A nanobody against the response regulator PhoB

The starting design was a 123-residue nanobody directed at PhoB, the phosphate regulon response regulator of Mucilaginibacter.

Target sequence: MAKTILLVEDDQDILDIIYYLLTDEGYEVVRSKGAGVLEEVIKYKPDLVLLDHRLQIAWGADICQALKADPTTRQIPVVMMSATMGLEETARNAGADDILAKPFDIADILKLVATYLGTAEHKSISR

Starting nanobody: AVQLQASGGGFVQPGGSLRLSCAASGFTKQVPMSGWFRQAPGKEREFVSAIQIDSPNGYYADSVKGRFTISRDNSKNTVYLQMNSLRAEDTATYYCAAIPELNDDYLTLYFYWGQGTQVTVSS

All structures and outcomes described here were computed, not measured. Residues are numbered sequentially along each chain, without an antibody scheme.

The nanobody's framework lay along a target helix, with F37, F47, A61 and W113 covering target D13, D16, I17 and Y20, and R45 forming a salt bridge with target D13. CDR2 met the far end of that helix, CDR1 reached target D105 and I106, and CDR3 ran beside the loop bearing target P103 and F104.

The first round combined I99R, E101R and D104Q. Binder E101 had rested on target P103 and F104, while I99 and D104 only grazed the target. When these mutations were introduced, predicted binding weakened. No reliable pose emerged to explain why, and the starting design remained the parent sequence.

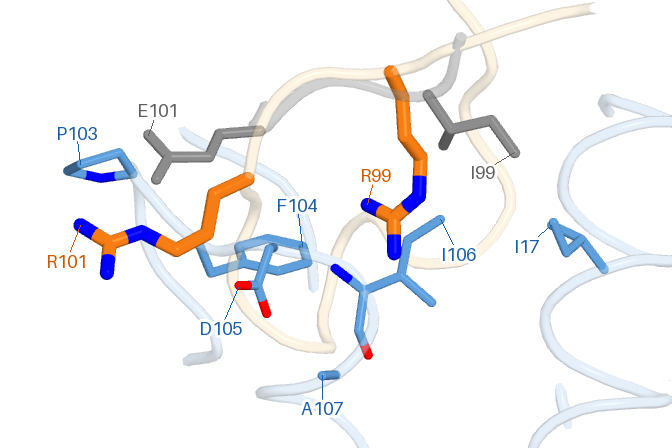
E101R and I99R are overlaid on the earlier pose near target I17, P103 and F104, with old side chains gray, new ones orange and target residues blue. Only one of the repeated predictions is pictured each time, with dashes for its possible hydrogen bonds; the text counts only contacts that most of the models share.

Round two joined I99R to D104E and L109I. Of the residues replaced, only L109 had made firm contact, with target I14. Once these changes were made, the binder was expected to grip more loosely than its parent. Its placement was uncertain, but arginine may have been ill suited to a site beside hydrophobic target I17 and I106.

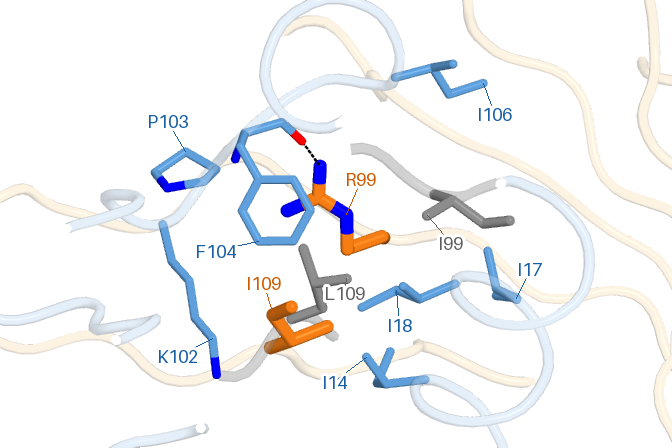
L109I and I99R are shown near target I14, I17 and I106.

Next came P32Y, L102E and F111V. Binder P32 had touched target D105, L102 had shared a backbone hydrogen bond with target F104, and F111 had covered target D13, I14 and I17. In this variant, modelled recognition was poorer than in the parent. The complex could not be placed confidently, though lost nonpolar contact was a plausible cause.

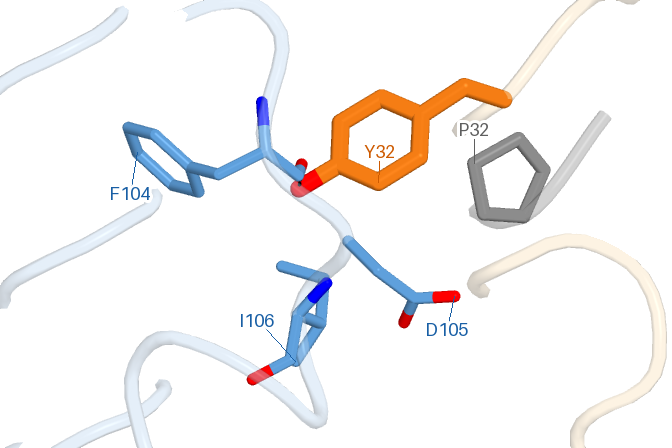
P32Y is shown beside target F104, D105 and I106.

Round four tried L107I, L109P and F111Y. Binder L107 had brushed target A83 and T84, while L109 and F111 both met target I14. Under these mutations, predicted affinity fell. No dependable pose resulted; proline may have constrained CDR3, but its effect was not isolated.

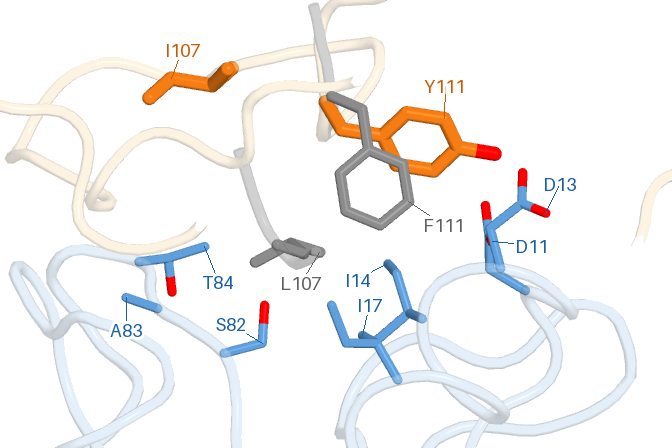
L107I and F111Y are overlaid on the earlier pose near target D13, I14, A83 and T84.

Round five brought M33W, I99L and Y106Q. Binder M33 had leaned on target I106, I99 had grazed target I17 and I106, and Y106 had skimmed target A83. When these entered the parent sequence, computed binding was essentially unchanged, and the parent was kept. In a shifted pose, W33 still met target I106 and L99 had no steady partner, suggesting that the extra bulk was accommodated without net benefit.

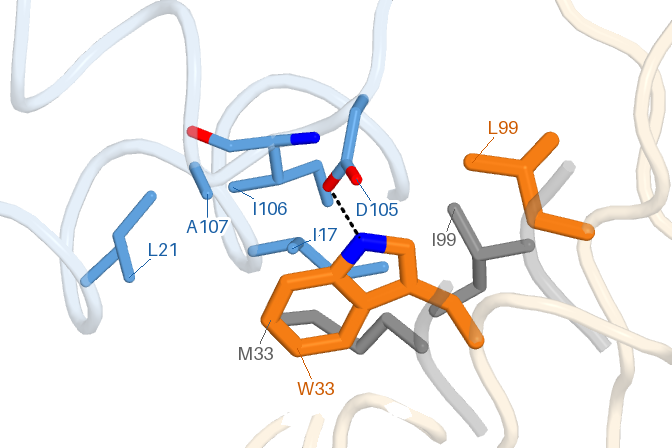
M33W and I99L are shown with target I17, L21 and I106.

Round six introduced P56G, N57R and E101H. Binder P56 and N57 had lacked steady contacts, while E101 lay against target P103 and F104. With these in place, the binder was predicted to grip more tightly, and it became the parent sequence. The pose shifted: R57 formed salt bridges with target D24 and E25, H101 hydrogen-bonded to target D105, and M33 reached target L21. Adding a cation and removing an anion probably suited these acidic patches, although the individual contributions were not separated.

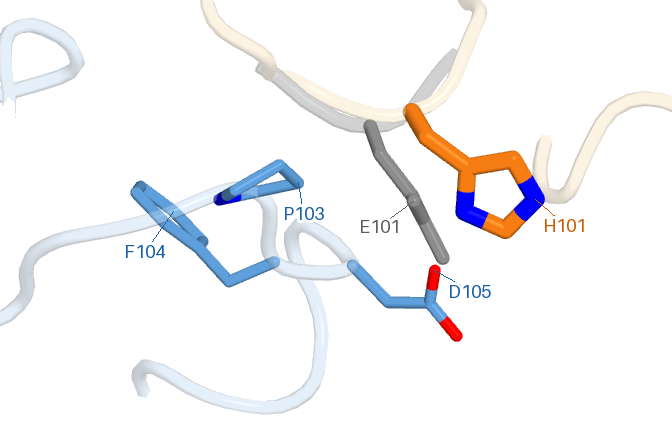
E101H is shown beside target P103, F104 and D105.

Round seven applied R57E, Y59M and H101I. Binder R57 had paired with target D24 and E25, Y59 had covered target L21 and D24, and H101 had bonded to target D105. Predicted recognition in this variant was far poorer than in the parent. No trustworthy pose was found, but glutamate facing the acidic pair would probably have been repelled, and an isoleucine side chain could not replace histidine's hydrogen bond.

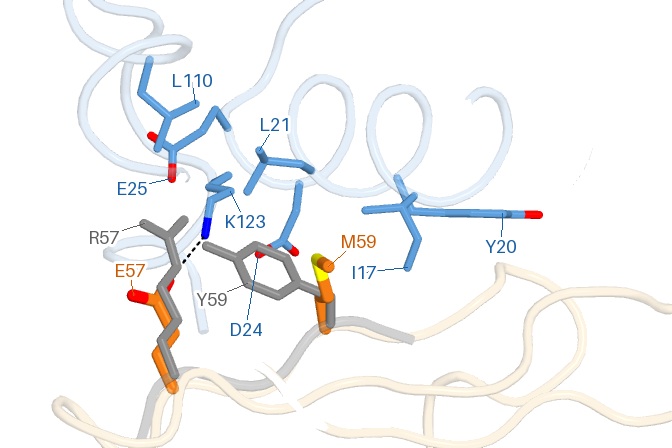
Y59M and R57E are shown near target L21, D24 and E25.

Y59R, L107D and F111I followed. Binder Y59 and F111 had rested on opposite ends of the target helix, and L107 just reached target R54. Under these mutations, computed affinity dropped sharply. The binding geometry was unresolved, leaving the loss of aromatic surface as only one possible explanation.

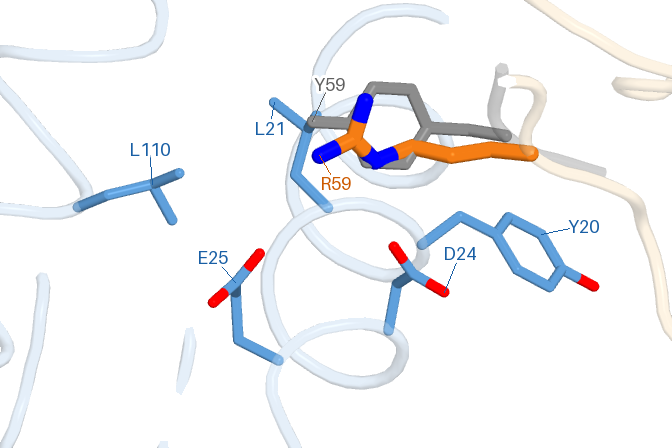
Y59R is shown beside target Y20, L21 and D24.

Round nine combined I99R, L102I and L109D, replacing residues that had contacted target I17, F104 and I14, respectively. When these were introduced, predicted binding was greatly weakened. The model gave no convincing placement, but charges beside the target's isoleucines would probably have been costly to bury.

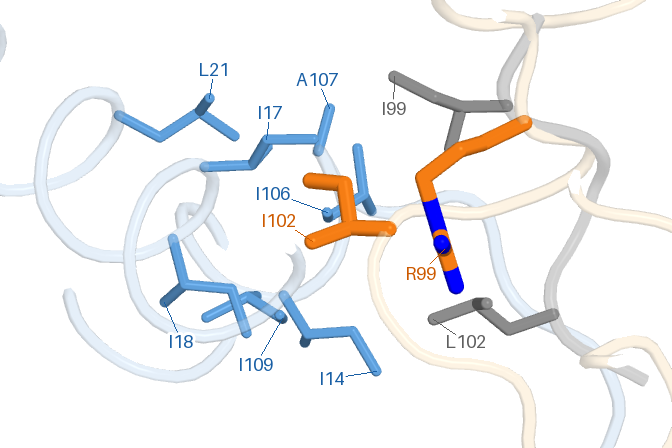
L102I and I99R are overlaid on the earlier pose near target I14, I17 and I106.

Round ten tested Y59H, L102V and F111Y. Binder Y59 had lain on target L21 and D24, L102 on target F104, and F111 on target D13, I14 and I17. Once mutated, the binder was expected to hold about as tightly as the parent, which was retained. In a shifted pose, H59 hydrogen-bonded to target D24 and V102 kept the backbone bond, while Y111 lost steady contact. Binder K65 took over the salt bridge to target D24 from R57. Gains and losses apparently balanced.

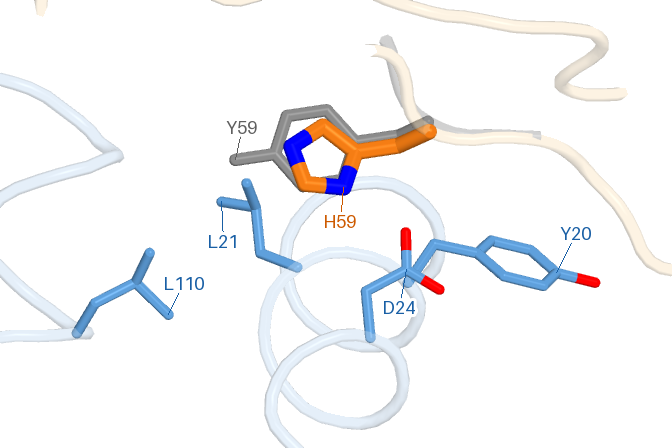
Y59H is shown with target Y20, L21 and D24.

Round eleven made M33D, D104V and F111H. Binder M33 had contacted target L21 and I106, D104 had skimmed target A83, and F111 had sat on the helix. In this variant, modelled recognition was greatly improved, and it became the parent sequence. The pose moved, with D33 hydrogen-bonding to the backbone of target I106 and V104 settling on target P103. Binder N103 gained a hydrogen bond to the backbone of target F104, and Y59 and I99 closed on target I106. This closer fit seemingly outweighed both the disengagement of H111 and the like charges of binder D33 and nearby target D105.

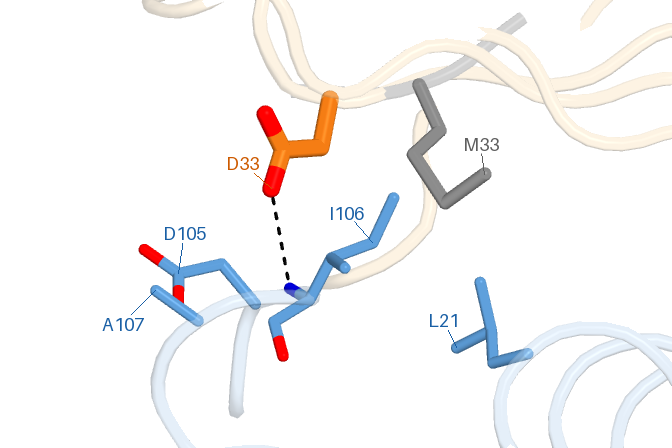
M33D is shown near target L21, D105 and I106.

Round twelve tried Q52D, I99L and Y106E. Binder Q52 and I99 had both touched target I106, with I99 also on target I17, while Y106 had no lasting contact. Under these mutations, predicted affinity fell steeply. No pose could be assigned with confidence; added negative charge may have been unwelcome on this acidic face.

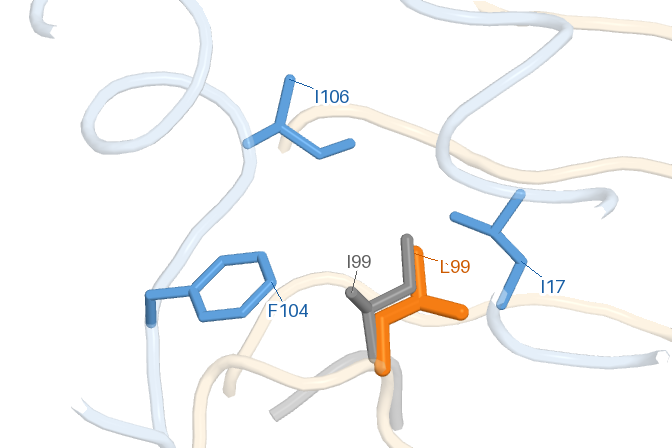
I99L is shown among target I17, F104 and I106.

Q30G, L107V and H111L next replaced residues without steady target contacts. When they were introduced, computed binding became much weaker. Binder L111 engaged target D13 and I17, but the pose shifted, and N103 and V104 lost their hold on target F104 and P103. Contact with the helix may have come at the expense of the loop.

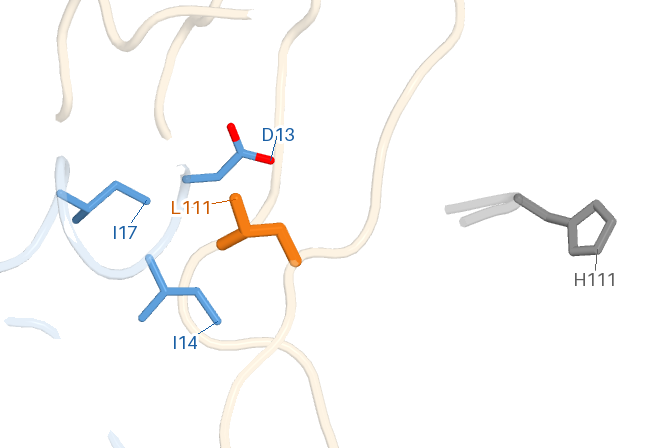
H111L is shown near target D13, I14 and I17, with the old binder overlaid on the new pose.

Round fourteen combined Q52D, L107V and T108R. Only Q52 had held a steady contact, with target I106. Once these changes were made, the binder was predicted to grip far more loosely. D52 still touched target I106 and the others stayed unengaged, so the contacts did not explain the loss. Both Q52D and L107V had appeared in earlier losses, but neither was tested alone.

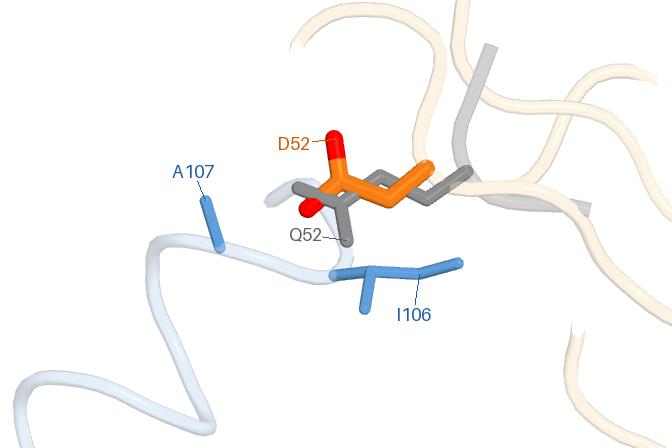
Q52D is shown beside target I106 and A107.

Round fifteen brought together I99L, Y106E and T108R. Binder I99 had bridged target I17 and I106, while Y106 and T108 lacked partners. Predicted recognition in this variant about equalled that of the parent, which stayed in place. L99 preserved the bridge, and R108 formed salt bridges with target E9, D10 and D52, perhaps offset by nearby target K102. This tolerance cast suspicion on Q52D in round twelve.

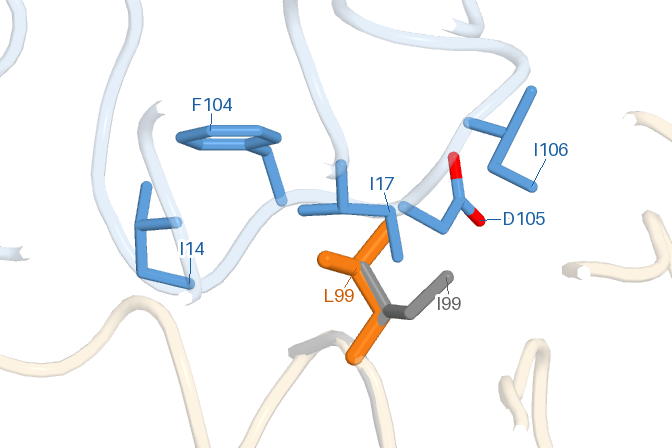
I99L is shown with target I17, D105 and I106.

Round sixteen introduced D33S, R57G and N103F. Binder D33 and N103 had bonded to the target backbone at I106 and F104, and R57 had paired with target D24 and E25. Under these mutations, modelled affinity moved far downward. No reliable complex was obtained, plausibly because several polar anchors were altered together.

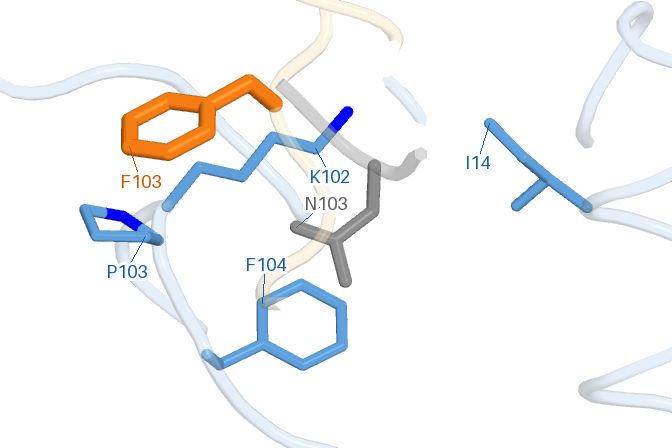
N103F is shown near target K102, P103 and F104.

The best design was that of round eleven, carrying M33D, P56G, N57R, E101H, D104V and F111H. It was predicted to bind far better than the start, with moderate confidence in its modelled interface.

Final nanobody: AVQLQASGGGFVQPGGSLRLSCAASGFTKQVPDSGWFRQAPGKEREFVSAIQIDSGRGYYADSVKGRFTISRDNSKNTVYLQMNSLRAEDTATYYCAAIPHLNVDYLTLYHYWGQGTQVTVSS

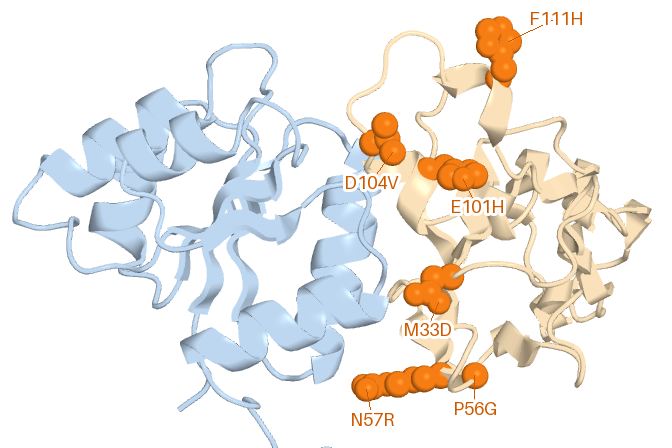
The final complex is shown with the target pale blue, the binder pale orange and the mutated side chains as orange spheres.

Overall, the predictions favored a binder that held both the target's helix and its P103 to I106 segment. The helix was served by aromatic binder F37, F47, Y59 and W113, with R45 and R57 facing its acidic ends. The other segment suited hydrogen-bonding side chains at binder positions 33 and 103, aliphatic ones at 99 and 104, and glutamine at 52. The changes to avoid, all inferred from combined mutations, were arginine at binder position 99, acids at 52 or 57, and any that traded the hold on target P103 and F104 for contact elsewhere.